# An antibody Fv at the surface of a GGDEF domain-containing protein

## The starting design

The starting design is an antibody Fv of 226 residues, modelled against a GGDEF domain-containing protein from an unclassified Caudoviricetes virus. All structures and binding effects described here are computed rather than measured.

Target sequence: MKKLTREELIELVKELSIDWTGAYNRNYKIDLEEYEIVYIDLNDLKEFNDKLGHLEGDVYIQYTVNLIKAHLHPEKDILIRWGGDEFVVISDIAYNLCNTLNIYPELSCGYGKGKTIEEAIVQADSMMYKNKKSKKLRYSKED

Starting heavy and light chains: VH: EVQLQQSGAELVKPGASVKLSCTASGFTFTSYAIHWVKQRPEQGLEWIGRIYPGNGDARYDPKFQGKATITADTSSNSAYLQVSSLTSEDTAVYYCARSLFVWAGMDYWGQGTSVTVSS VL: DIQMTQTTSSLSASLGDRVTISCRASQDIYNMLNWYQQKPDGTVKLLIYYAKYLQSGVPSRFSGSGSGTDYSLTISNLEQEDVATYFCQQNVLLPYTFGGGTKLEIK

Numbering runs sequentially along each chain. CDR-H3 sits at the centre of the interface. Heavy F101 lies against target L45, F48, L52, P105 and E106, while heavy W103 reaches target L52, L55, Y60, Y63 and E106. The light chain covers a neighbouring helical surface: light M32 meets target Y63 and L67, light Y30 meets target N66 and A70, and light L93 meets target A70 and H71.

Each mutant is built on, and compared with, the best design so far, called the incumbent.

## CDR-H3 and the light-chain loops

Heavy L100→N improves predicted affinity over the starting design. The leucine only grazes target P105, whereas the asparagine rests against target N49. A salt bridge also forms between heavy D107 and target K51, and light Q55 hydrogen-bonds to the same lysine. A smaller, polar side chain probably suits this polar edge of the site. The mutant becomes the incumbent.

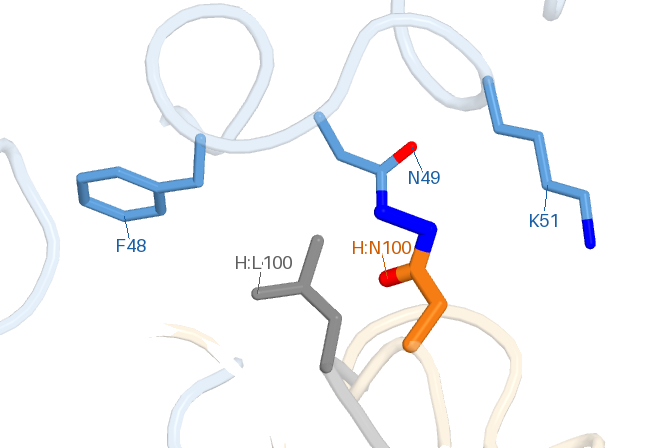
Heavy L100→N beside target F48, N49 and K51, with the old side chain in gray, the new one in orange and target residues in blue. Dashes in these pictures mark polar contacts in a single prediction; the text counts only contacts that most of the models share.

When light Y50→L and light Y53→W enter CDR-L2, predicted affinity falls sharply. In the incumbent, light Y50 lies against target Y63 and hydrogen-bonds to target N66, and light Y53 touches target V59. The mutant cannot be placed reliably on the target. Leucine cannot supply that hydrogen bond and tryptophan needs more room, but either replacement could be responsible.

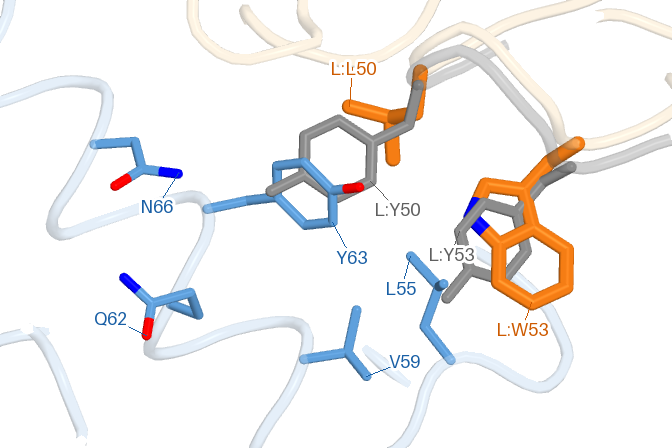
Light Y50→L and Y53→W near target L55, V59, Q62, Y63 and N66.

The light L94→K mutant may well bind much less tightly than the incumbent. This CDR-L3 leucine makes only marginal contact with target I103, yet the mutant has no dependable binding geometry. A charge may be unwelcome beside that hydrophobic residue, though so faint a contact does not explain the size of the loss.

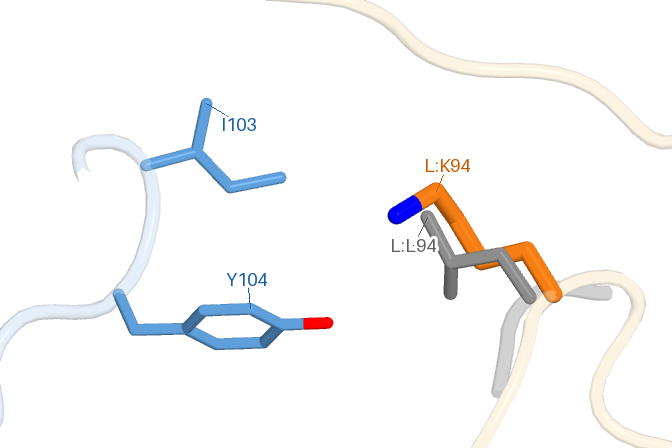
Light L94→K near target I103 and Y104.

With light Y30→F in CDR-L1, predicted affinity is essentially retained. Both rings lie against target N66 and A70, which suggests that the hydroxyl contributes little. The hydrogen bond from light Q55 to target K51 disappears without evident cost. The incumbent keeps its tyrosine.

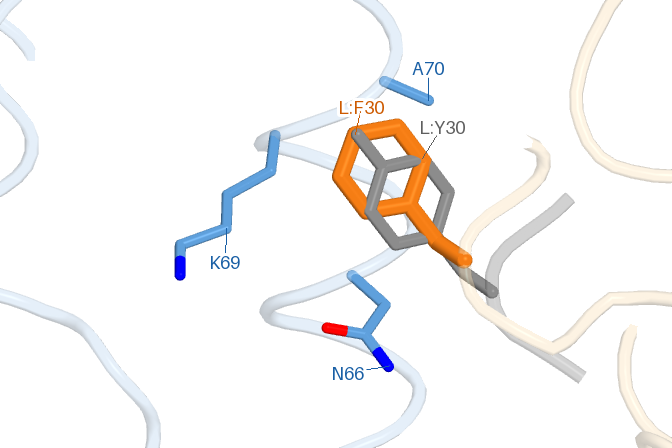
Light Y30→F beside target N66, K69 and A70.

When light M32→F is introduced, predicted affinity rises. Methionine and phenylalanine both contact target Y63, N66 and L67, so the gain plausibly comes from a rigid aromatic ring fitting this largely hydrophobic patch better than a flexible chain. Elsewhere, heavy F101 picks up target N49 and L52, heavy S31 reaches target Y139, and heavy N100 leaves target N49. The replacement is carried forward.

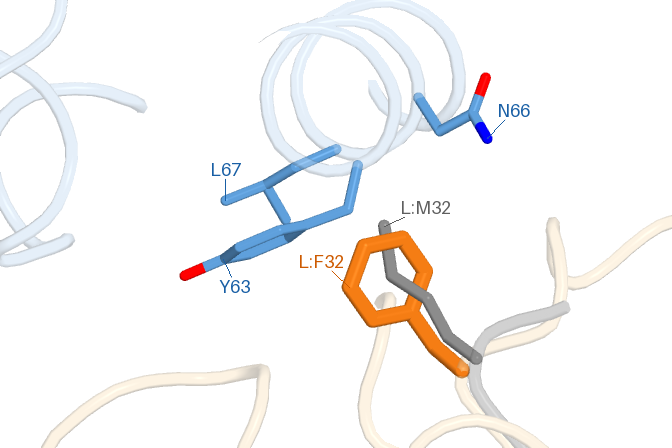
Light M32→F beside target Y63, N66 and L67.

The mutant combining heavy F27→Y and light Y30→A is expected to bind much less tightly. Neither residue at heavy 27 makes steady contact with the target. Light Y30 spans target N66, K69 and A70, but alanine reaches only target N66, and the salt bridge from heavy D107 to target K51 is also lost. Removal of the ring is the likelier cause, although the two replacements are not tested separately.

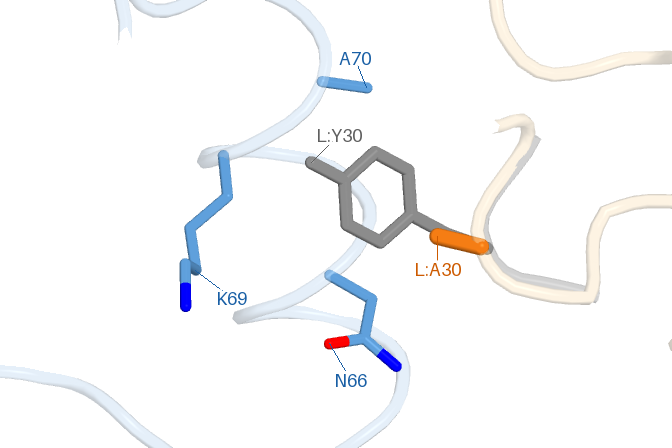
Light Y30→A beside target N66, K69 and A70.

For heavy Y32→F together with light V92→D, predicted affinity is greatly diminished. Heavy Y32 brushes target N49, and light V92 sits loosely by target L67, A70, H71 and Y104. No reliable complex emerges for the mutant. A carboxylate in these mostly nonpolar surroundings could be costly, but the missing tyrosine hydroxyl may also matter.

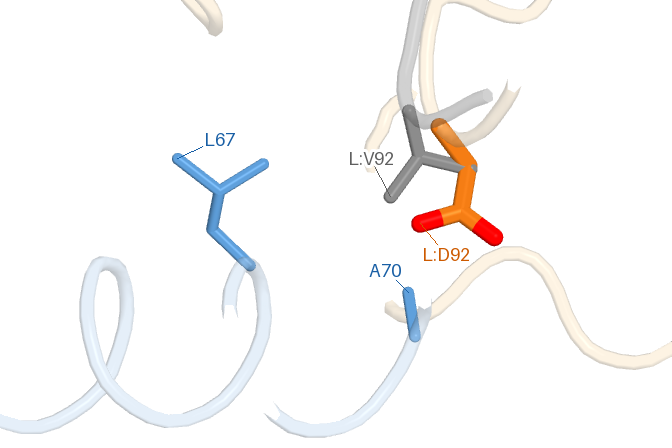
Light V92→D near target L67 and A70, with the mutant laid onto the incumbent's pose.

Putting light L93→F into CDR-L3 lowers predicted affinity. Leucine contacts both target A70 and H71, while phenylalanine keeps only target A70. The salt bridge between heavy D107 and target K51 is lost too. The larger, flatter side chain seems to fit this part of the helix less well.

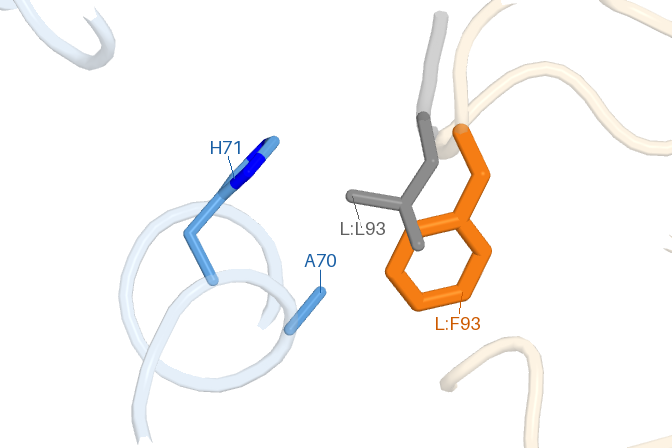
Light L93→F beside target A70 and H71.

## The heavy-chain loops and their light-chain neighbours

The heavy Y52→M and light F32→Y mutant may well bind far less tightly than the incumbent. Heavy Y52, in CDR-H2, normally rests on target P105, and light F32 covers target Y63, N66 and L67. The mutant's position on the target is uncertain. Losing a ring against proline and adding a hydroxyl to a hydrophobic patch are both plausible penalties, and this pair cannot distinguish them.

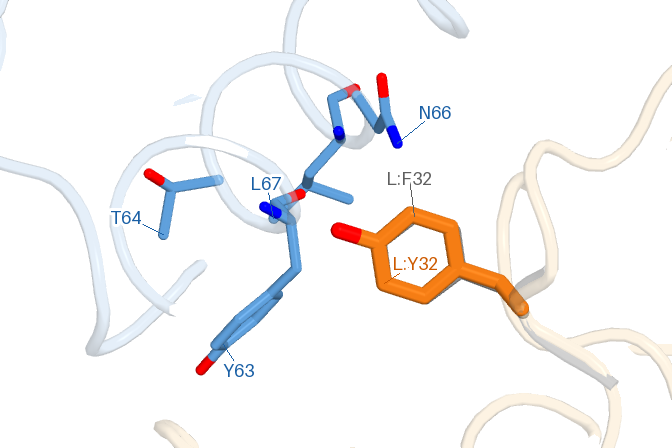
Light F32→Y near target Y63, T64, N66 and L67, with the mutant laid onto the incumbent's pose.

Heavy T28→F leaves predicted affinity about level. The CDR-H1 threonine scarcely reaches target K141 and E142. Phenylalanine makes fuller contact with both, while heavy S31 loses target Y139. A ring against this charged end of the target apparently brings no net benefit, and the incumbent stands.

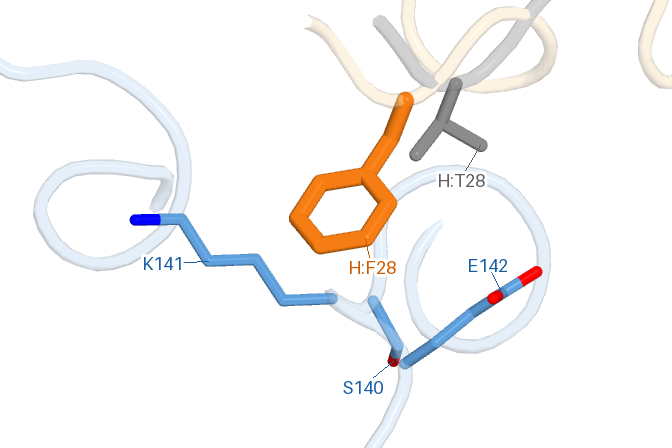
Heavy T28→F near target S140, K141 and E142.

When heavy W103→F and heavy A104→K enter CDR-H3, predicted affinity rises. Phenylalanine keeps the tryptophan's contacts with target L52, L55 and Y63 but gives up target V59. The lysine lies against target L52, presumably through its aliphatic stem, whereas the alanine touched target K51.

The surrounding contacts shift as well. Heavy Y32 and F101 now meet target K51, and heavy T28 hydrogen-bonds to target D143, while heavy F101 loses target L45 and N49 and heavy V102 loses target Y104. The heavy chain may be settling into a better position, but neither replacement can be credited alone. Both pass into the incumbent.

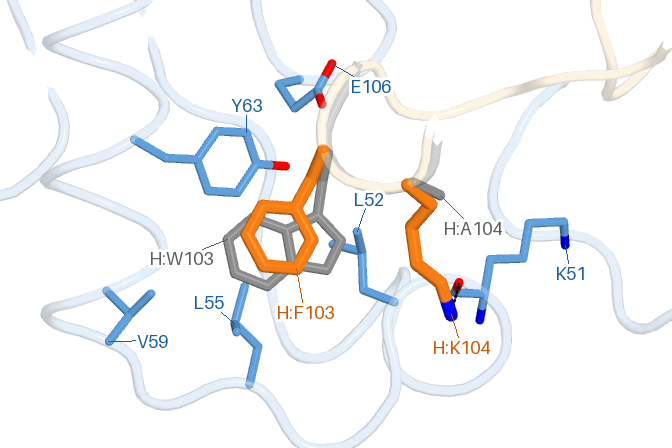
Heavy W103→F and A104→K among target K51, L52, L55, V59, Y63 and E106.

The light V92→M mutant is predicted to bind much less tightly. In this incumbent, the backbone of light V92 hydrogen-bonds to target Y104. With methionine that bond is absent and the side chain contacts target A70, which light Y30 no longer touches. Heavy Y32 also loses target K51. The longer side chain probably disturbs a spot suited to a compact residue.

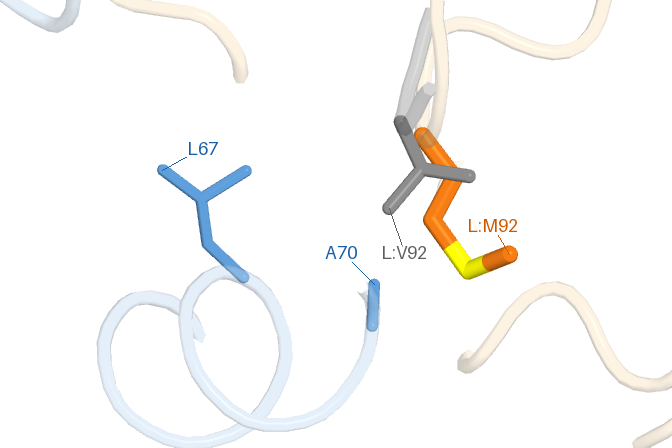
Light V92→M beside target L67 and A70.

With light F32→L, predicted affinity drops steeply. Leucine retains target Y63 and L67, but its contact does not extend to target N66. New backbone hydrogen bonds appear at heavy F103 and light Y30, while heavy T28 and Y32 lose theirs to target D143. Together with the methionine result, this suggests that the position needs an aromatic ring's shape as well as hydrophobicity.

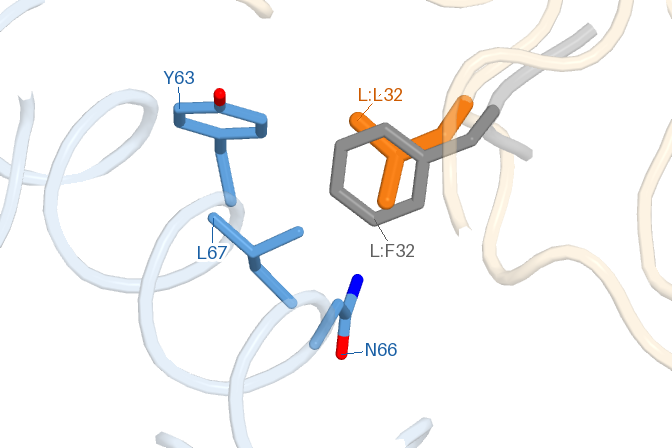
Light F32→L beside target Y63, N66 and L67.

Placing heavy D57→W in CDR-H2 reduces predicted affinity. Both residues only skim target I103, so the large ring adds no substantial contact. Meanwhile heavy Y52 loses target P105 and heavy N55 loses target R138, suggesting that the added bulk unsettles the loop.

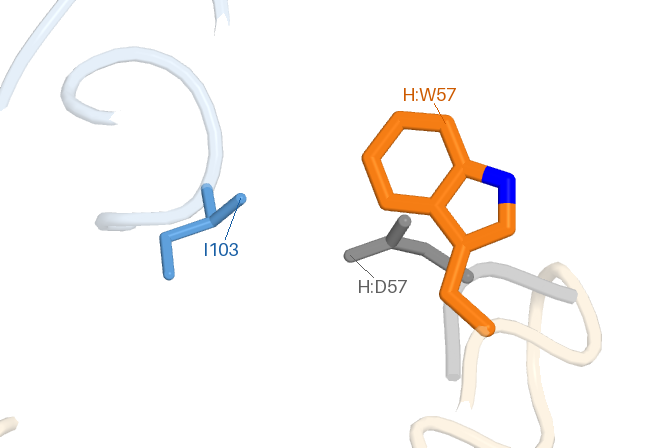
Heavy D57→W near target I103.

## CDR-L1, CDR-H3 and CDR-L3

The light Y30→P mutant may well bind much less tightly than the incumbent. Like alanine, proline keeps target N66 but loses target A70. Heavy Y32, N55 and F103 also lose contacts with target K51, R138 and L52, respectively. Proline may constrain the loop, but the simplest inference from all the variants here is that a ring of aromatic size is needed to span the helix.

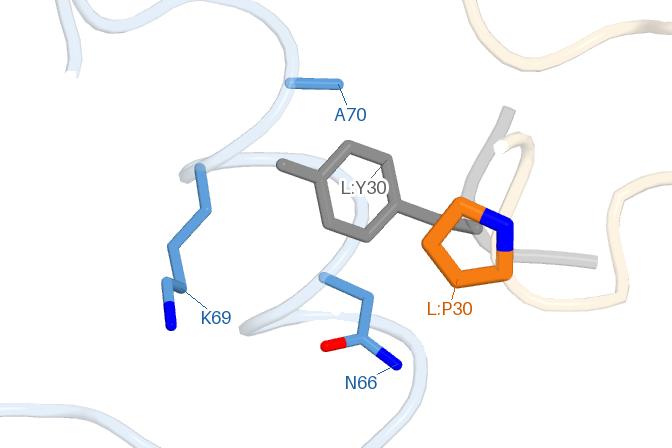
Light Y30→P beside target N66, K69 and A70.

For heavy F101→V combined with heavy V102→F, predicted affinity is greatly diminished. Heavy F101 contacts target F48, K51, L52, P105 and E106, of which valine retains only L52. At heavy 102, phenylalanine touches target E106 but loses the valine's backbone hydrogen bond to it, along with the contact to target L67. Moving the ring one position along appears to empty a central pocket, though the two effects cannot be separated.

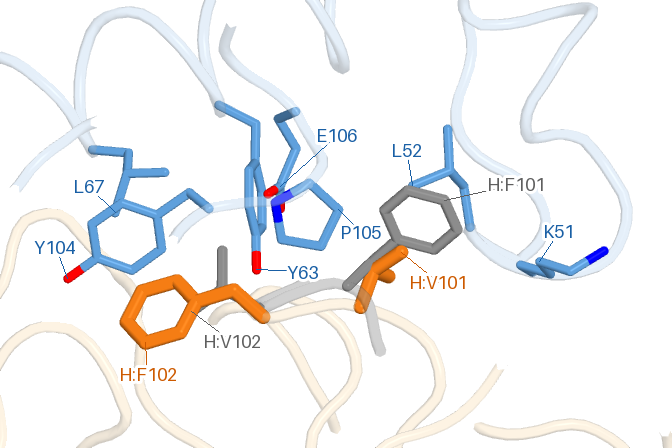
Heavy F101→V and V102→F among target K51, L52, Y63, L67, Y104, P105 and E106.

When light L93→G is introduced, predicted affinity falls. Leucine rests against target H71, whereas glycine is only faintly in touch with target H71 and Y104. A new backbone hydrogen bond from light V92 to target H71 does not compensate. Since phenylalanine also fares worse, a medium-sized aliphatic side chain seems the best fit of those tried.

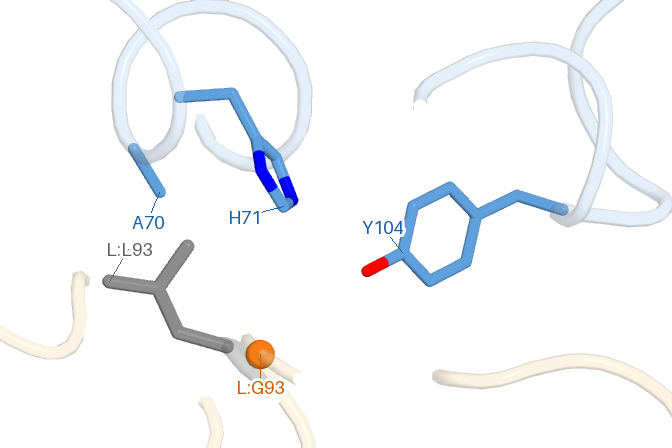
Light L93→G near target A70, H71 and Y104.

## The resulting interface

The best design carries heavy L100→N, W103→F and A104→K, together with light M32→F. Its modelled interface is confident, and it is predicted to bind far better than the starting design.

Final heavy and light chains: VH: EVQLQQSGAELVKPGASVKLSCTASGFTFTSYAIHWVKQRPEQGLEWIGRIYPGNGDARYDPKFQGKATITADTSSNSAYLQVSSLTSEDTAVYYCARSNFVFKGMDYWGQGTSVTVSS VL: DIQMTQTTSSLSASLGDRVTISCRASQDIYNFLNWYQQKPDGTVKLLIYYAKYLQSGVPSRFSGSGSGTDYSLTISNLEQEDVATYFCQQNVLLPYTFGGGTKLEIK

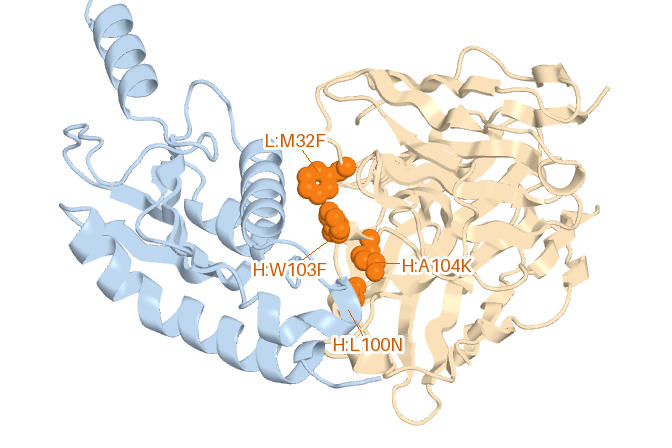
The whole final complex, with the target in pale blue, the binder in pale orange and side chains that differ from the start as orange spheres.

The predictions favor a hydrophobic CDR-H3 core, with heavy F101 against target F48, L52 and P105, heavy V102 holding a backbone hydrogen bond to target E106, and heavy F103 against target L52, L55 and Y63. Phenylalanine at heavy 103 is supported only in combination with heavy K104. Beside target K51, polar asparagine is preferred to leucine at heavy 100.

Along the target helix from Y63 to H71, the predictions favor phenylalanine at light 32, tyrosine or phenylalanine at light 30, compact valine at light 92 and leucine at light 93. Light Y50 and heavy Y52 are worth retaining for their contacts, although each is changed only as part of a pair.

The replacements to avoid are those that strip these aromatic rings, enlarge light 92 or 93, remove the light 93 side chain, or put charge at light 94 and possibly light 92. Extra aromatic bulk at the rim is predicted to bring nothing at heavy 28 and to weaken binding at heavy 57.